Q: What surface does this 94-residue minibinder cover on its target, a type II toxin-antitoxin system RelE/ParE family toxin from Candidatus Aeolococcaceae?

The target is: MRLLWSERALVDLGRAAEWSISQAEAVVNAMTWMAETGFSLGRHVAGAEDLYWPAPPLGVFYRVESETMHVLRVIDVRRRREPW

The starting binder is: EEATYELNPPSGARVTIVLSGDVRIILDFESGTFEITPYIKEEDFRELLSLVLEVYRTVLEELKKNGGDEEEIESLTNFAAEVILELIRAVKNQ

This is the structural model for those sequences.
């Protein structure tokens, strides 16, 4: 399965890497593994086709379409005022 | 032969990222290839990352101005993602 990053997810990953290279790498490794194996391990977001993978302190929103895993967002749950 | 060749109008640009007088990253958007010099120090990482993102944003804006479609934008974004992933790994492995 091909792994692609949206514009926003790319910026999100860069921001995360500025704070913690190892946490950004953990996100990369997890998403790469899921794409290479074809096993999407994320849970569905209620009311959406989006999938969510927790990689604390980060979280990854993504979709799987047509043999492509598309990363949509990489959030830092510690920096959000609202719960995820 | 050249440090910075051209930002072709243009997604075909070859971009050279220089930090502290040294060539650190070469991006070839036409062939979809890149080079990162070895021995990336952690202290240089944030600035190199910022420069890669700035180049990406600049090339993306130019692509959109020139009527680039979703597939072209996706391809450019994927290329930039590969550069950032390799940059992260290059620092981690030092």
């Amino acid at each position: 399965m091909r792994l692609l990053w949206s514009e926003r997810a790319l910026v999100d990953l860069g921001r995360a890497a500025e704070w913690s290279i190892s946490q950004a790498e953990a996100v990369v490794n997890a998403m790469t593994w899921m794409a290479e194996t074809g096993f999407s391990l994320g849970r569905h977001v209620a009311g959406a086709e989006d999938l969510y993978w927790p990689a604390p302190p980060l979280g990854v929103f993504y979709r799987v379409e047509s043999e492509t895993m598309h990363v949509l967002r990489v959030i830092d749950v510690r920096r959000r005022r609202e719960p995820w | 032969e050249e440090a910075t060749y051209e930002l072709n109008p243009p997604s075909g640009a070859r971009v050279t990222i220089v930090l502290s007088g040294d060539v650190r990253i070469i991006l070839d958007f036409e062939s979809g290839t890149f080079e990162i010099t070895p021995y990336i120090k952690e202290e240089d990482f944030r600035e190199l990352l910022s420069l890669v993102l700035e180049v990406y944003r600049t090339v993306l804006e130019e692509l959109k101005k020139n009527g680039g479609d979703e597939e072209e934008i996706e391809s450019l974004t994927n290329f930039a993602a590969e550069v950032i992933l390799e940059l992260i790994r290059a620092v981690k492995n030092q």

A: It covers a strand near the target's N-terminus and the helical stretch that follows. The binder's first helix lies against target Glu7, Leu10, Gly14, Ala17, Glu18 and Ile21. Its second runs from Leu4 and Trp5 on the target's strand across to Ile21, Glu25 and Val28. Every structure and binding effect described here is computed rather than measured.

Q: Is changing binder Ile88 to Ala likely to harm binding?

A: No, it is predicted to help greatly. In the second helix, Ile88 rests against target Ala17 and Glu25, whereas alanine meets Ala17 and Ile21, and the binder shifts. Binder Arg46 gains a salt bridge to target Glu18, and binder Leu53 reaches target Leu10. Binder Phe45 trades target Ala17 and Ile21 for Glu18, while binder Leu60 leaves target Glu7. The smaller side chain probably lets the helices settle better. This becomes the running best.

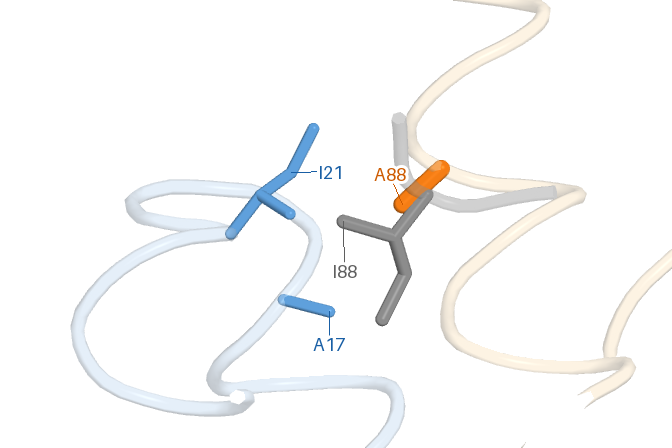
Binder Ile88 to Ala, with the old binder laid onto the new pose, the old side chain gray, the new one orange, and target Ala17 and Ile21 blue. Only one of the repeated predictions is pictured each time, with dashes for its possible hydrogen bonds; the description keeps to bonds found in a majority of the models.

Q: Does binder Ile73 to Val favour or disfavour binding?

A: Neither, by prediction. Both side chains lean on target Leu4 from the second helix, so isoleucine's extra carbon seems dispensable. The running best keeps Ile73.

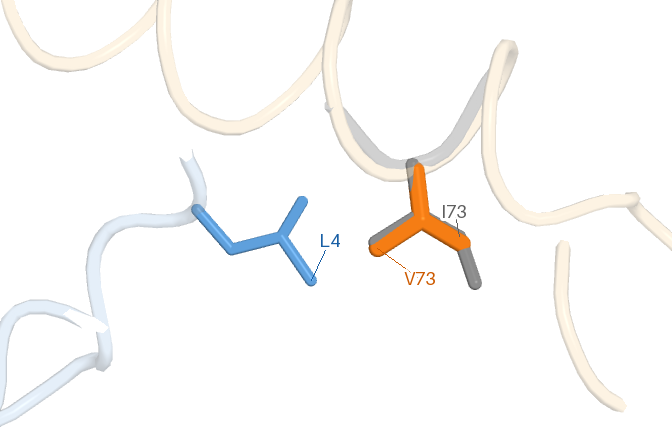
Binder Ile73 to Val beside target Leu4.

Q: After Phe45 to Leu, does the binder hold the target more or less avidly?

A: Far less avidly, the prediction suggests. Phe45, in the first helix, lies against target Glu18. The leucine variant cannot be placed reliably, so its contacts are unknown, but a broad aromatic ring may cover this spot better than a branched chain. Phe45 stays.

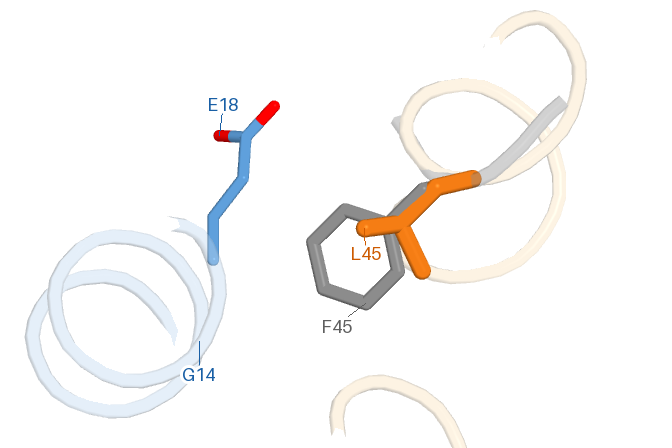
Binder Phe45 to Leu, overlaid on the earlier pose, with target Gly14 and Glu18.

Q: Does binder Ile73 to Gly improve affinity?

A: No, predicted affinity drops sharply, and the edit is discarded. Glycine loses the contact with target Leu4. Next door, binder Glu74 gains a salt bridge to target Arg2 but gives up its hydrogen bond to the backbone of target Leu3, which binder Asn78 now bonds instead. Glycine may both remove useful packing and loosen the helix.

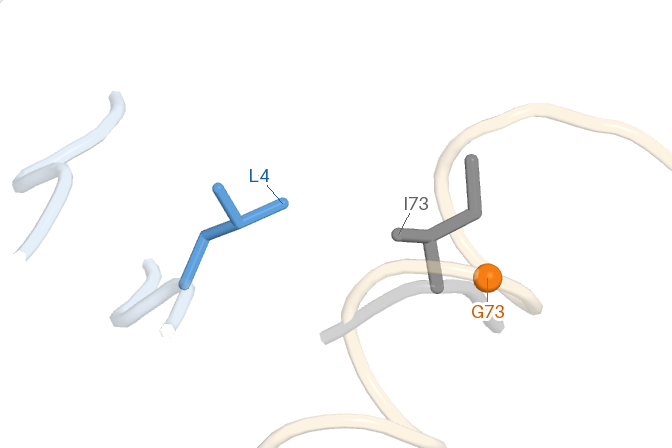
Binder Ile73 to Gly beside target Leu4.

Q: How would binder Arg89 to Leu change the interaction?

A: It is expected to weaken it severely. From the second helix, Arg89 lies against target Ile21 and forms a salt bridge with target Glu25. No trustworthy arrangement emerges for the variant, though losing the charge pair is a plausible cause, since leucine offers only nonpolar contact. Arg89 stays.

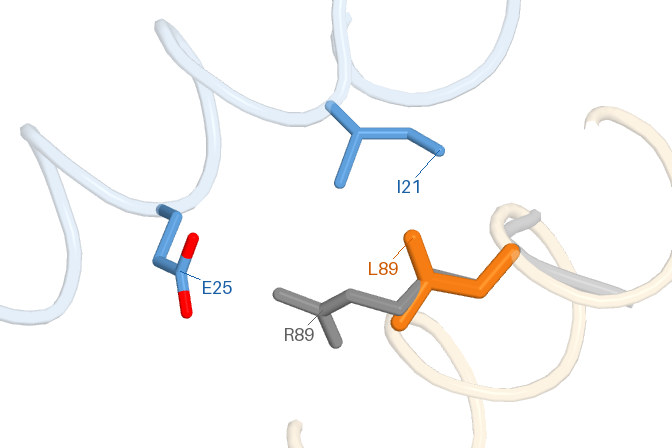
Binder Arg89 to Leu, overlaid on the earlier pose, with target Ile21 and Glu25.

Q: Is the Leu85 to Val variant a stronger binder?

A: No, it is modelled as weaker and is set aside. Leu85, in the second helix, nestles against target Ala24, Glu25 and Val28, while valine only grazes Leu13, Ile21, Glu25 and Val28. Binder Asn78 gains a hydrogen bond to target Leu3's backbone, but binder Leu53 leaves target Leu10. Valine seems too short to fill the space.

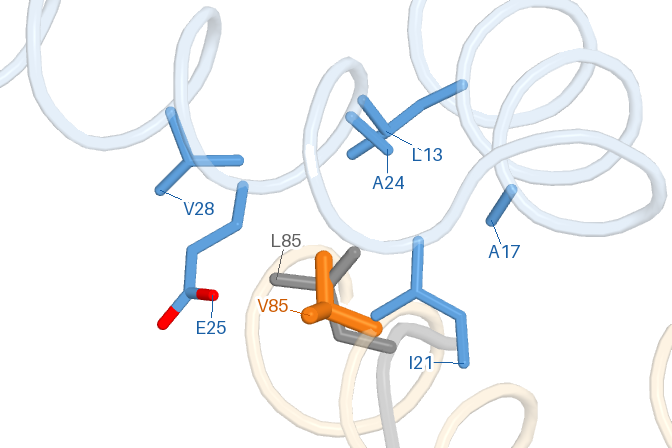
Binder Leu85 to Val among target Leu13, Ile21, Ala24, Glu25 and Val28.

Q: Is binder Ala88 to Leu likely to be harmful?

A: Yes, it is predicted to be very harmful. Alanine fits against target Ala17 and Ile21, whereas the leucine variant has no dependable placement. Since isoleucine also does much worse than alanine here, there is probably little room. Ala88 stays.

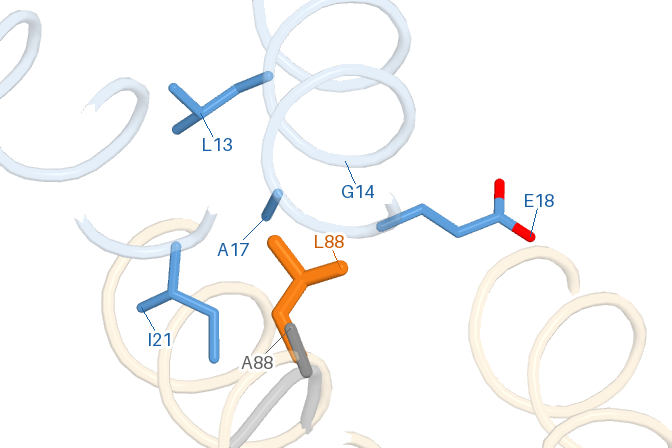
Binder Ala88 to Leu, overlaid on the earlier pose, near target Gly14, Ala17, Glu18 and Ile21.

Q: Does binder Glu74 to Asp work for or against binding?

A: Against it, as computed, so Glu74 stays. Both residues touch target Arg2 and Leu4 from the second helix, but only glutamate hydrogen-bonds to the backbone of target Leu3. Aspartate, one carbon shorter, probably cannot reach. A new contact between binder Thr77 and target Leu4 apparently does not compensate.

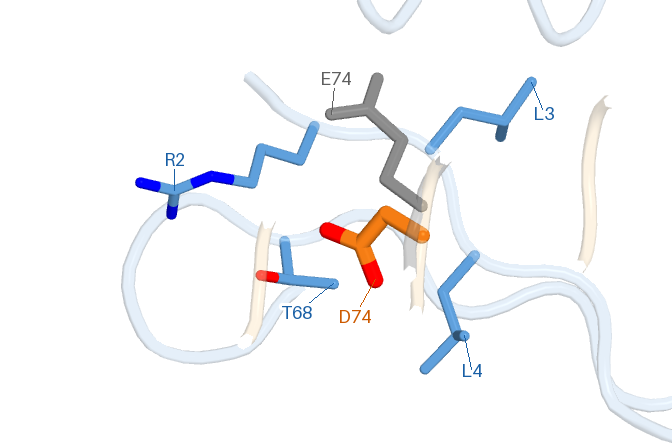
Binder Glu74 to Asp with target Arg2, Leu3, Leu4 and Thr68.

Q: With binder Ile84 changed to Met, is binding tighter or looser?

A: Much looser, by prediction. Ile84, in the second helix, sits against target Leu10. Methionine is also hydrophobic, though longer and more flexible, and the variant's position is too uncertain for contacts to explain the loss. The running best is unchanged.

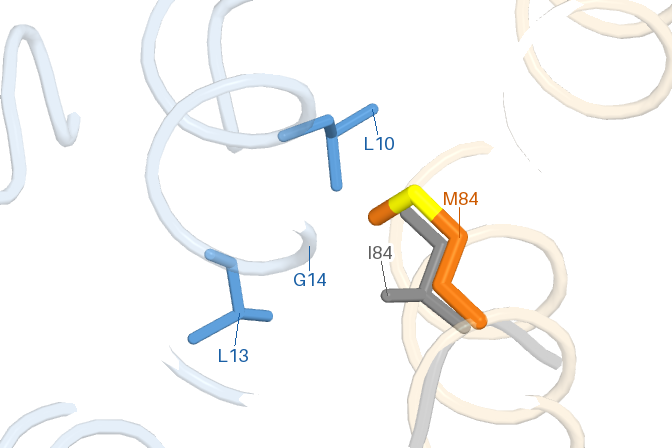
Binder Ile84 to Met, overlaid on the earlier pose, with target Leu10, Leu13 and Gly14.

Q: Does binder Ala81 to Val raise affinity?

A: Yes, predicted affinity improves. At this second-helix position alanine touches only target Trp5, while valine also reaches Leu13 and Val28, probably filling a hydrophobic hollow. Binder Phe45 and Thr77 gain contacts with target Gly14 and Leu4 respectively, and binder Glu74 gains a salt bridge to target Arg2. In exchange, binder Thr77 and Asn78 lose hydrogen bonds to target Trp5, and binder Ala80 leaves target Leu10. Val81 joins Ala88 in the running best.

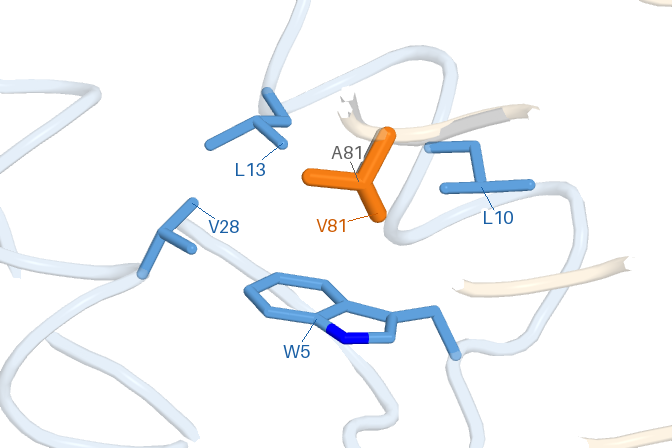
Binder Ala81 to Val among target Trp5, Leu10, Leu13 and Val28.

Q: What would binder Glu74 to Arg do to the interaction?

A: It would greatly weaken the modelled interaction. Arginine still touches target Arg2, but glutamate's salt bridge to it is gone, along with the contact with target Leu4 and the hydrogen bond to Leu3's backbone. The two positive charges may also repel. Glu74 stays.

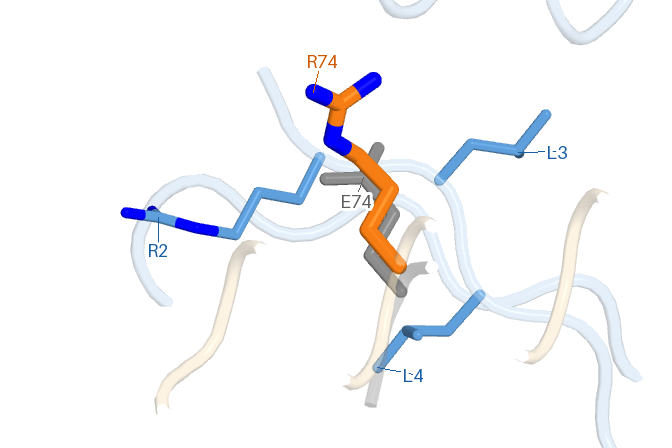
Binder Glu74 to Arg with target Arg2, Leu3 and Leu4.

Q: Does Glu70 to Asn make the binder stronger?

A: No, it is expected to bind about as well. Asparagine keeps this second-helix residue's contact with target Arg2 but loses the salt bridge. That may matter little because binder Glu74 pairs with the same arginine. The edit is not carried forward.

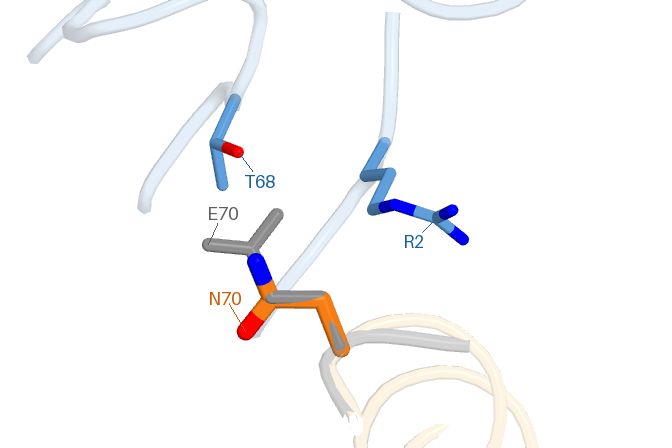
Binder Glu70 to Asn near target Arg2 and Thr68.

Q: Is binder Glu71 to Asp likely to hurt binding?

A: No, it is predicted to be neutral. Glu71, also in the second helix, touches target Arg2. Aspartate forms a salt bridge with that arginine while binder Glu74 loses its own, so one pairing seems to replace another. The running best stands.

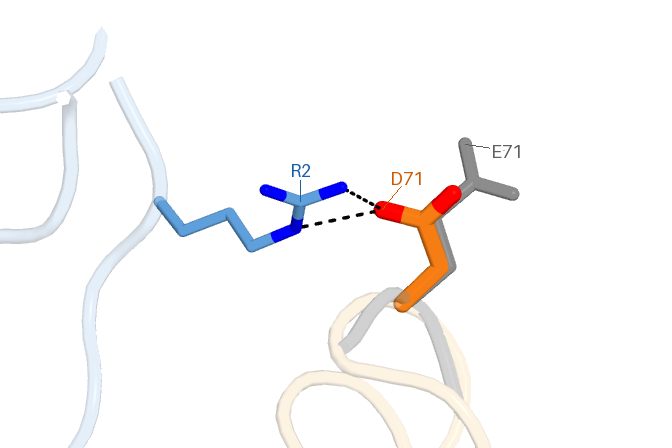
Binder Glu71 to Asp beside target Arg2.

Q: With Val81 now in the binder, does Ile73 to Val favour or disfavour binding?

A: Again the prediction says neither. As in the earlier step, valine preserves isoleucine's contact with target Leu4, and Ile73 is retained.

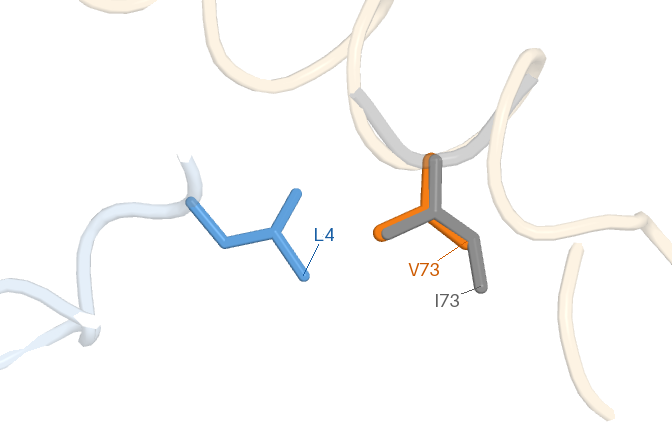
Binder Ile73 to Val next to target Leu4.

Q: After Phe45 to Tyr, does the binder bind more or less avidly?

A: More avidly, as modelled. Tyrosine keeps the ring against target Gly14 and Glu18 and adds a hydrogen bond to Gly14's backbone. Glycine leaves the helix backbone exposed, which probably suits the new hydroxyl. Tyr45 enters the running best.

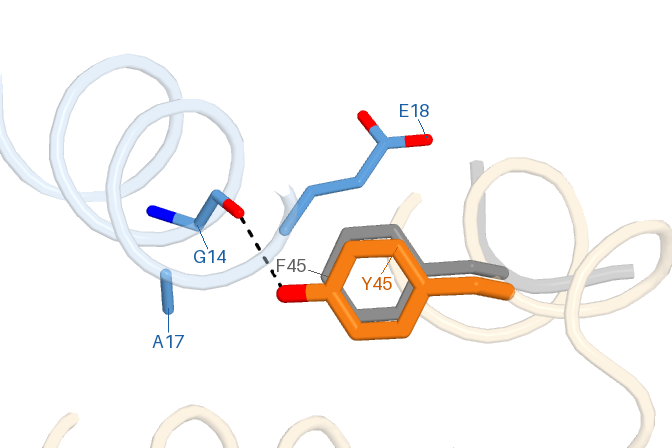
Binder Phe45 to Tyr with target Gly14, Ala17 and Glu18.

Q: Does binder Ile73 to Leu improve affinity?

A: No, computed affinity is about steady. Isoleucine now only brushes target Leu4, and leucine does likewise. Binder Ala80 gains contact with target Leu10, while binder Glu74 and Thr77 lose theirs with Leu4, changes that may offset each other. Ile73 stays.

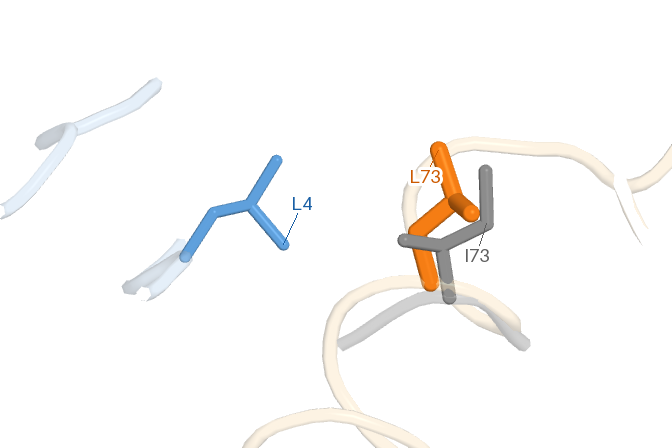
Binder Ile73 to Leu beside target Leu4.

Q: How would binder Glu74 to Asp change the interaction at this step?

A: It is predicted to weaken it again, so Glu74 remains. Aspartate keeps the salt bridge to target Arg2 but loses the contact with Leu4 and the hydrogen bond to Leu3's backbone. This suggests that reach matters as well as charge.

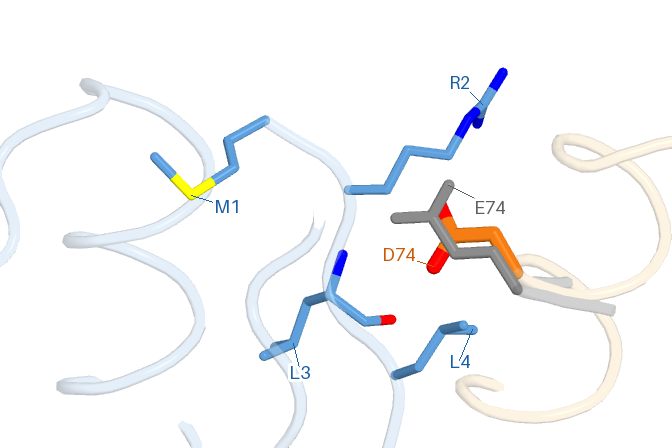
Binder Glu74 to Asp with target Met1, Arg2, Leu3 and Leu4.

Q: Is the Glu42 to Arg variant a stronger binder?

A: No, its predicted binding is about the same. Glu42, in the first helix, has no consistent contact with the target. Arginine merely skims target Glu18, and binder Arg46 gains a contact with target Arg15. The position seems too peripheral for the charge reversal to matter, and the edit is not kept.

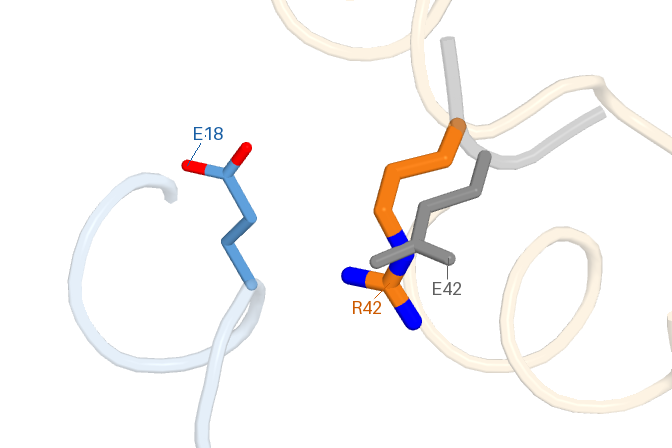
Binder Glu42 to Arg near target Glu18.

Q: Which design is best overall?

A: The one combining Ile88 to Ala, Ala81 to Val and Phe45 to Tyr, which is predicted to bind far better than the starting binder.

Its sequence is: EEATYELNPPSGARVTIVLSGDVRIILDFESGTFEITPYIKEEDYRELLSLVLEVYRTVLEELKKNGGDEEEIESLTNFAVEVILELARAVKNQ

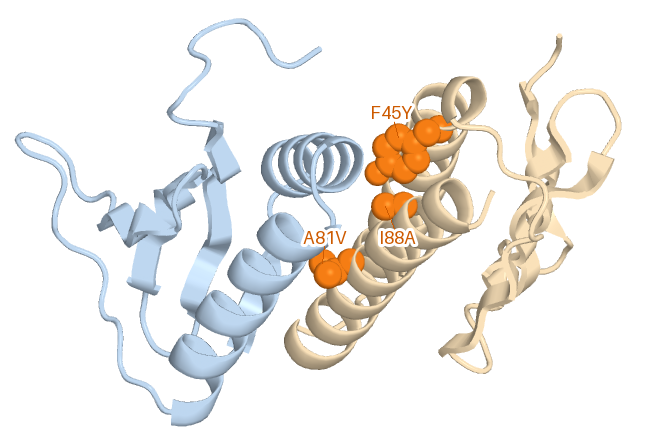
The whole final complex, with the target pale blue, the binder pale orange, and the changed side chains Tyr45, Val81 and Ala88 as orange spheres.

Q: What does this target want from a binder?

A: The predictions favour hydrophobic side chains of well-matched size along the binder's second helix. Val81 fills the space by target Trp5, Leu13 and Val28, Ile84 covers target Leu10, Leu85 reaches target Glu25, and a small Ala88 fits against target Ala17 and Ile21.

Around that core they favour polar anchors: binder Glu74 for target Arg2 and the Leu3 backbone, binder Arg89 for target Glu25, and an aromatic ring at binder position 45, preferably tyrosine, for target Gly14 and Glu18. Binder position 73 accepts isoleucine, valine or leucine, and positions 42, 70 and 71 tolerate the edits tried.

In the binder, they argue against bulk at 88, glycine at 73, a shorter or positive side chain at 74, methionine at 84, valine at 85, and leucine at 45 or 89.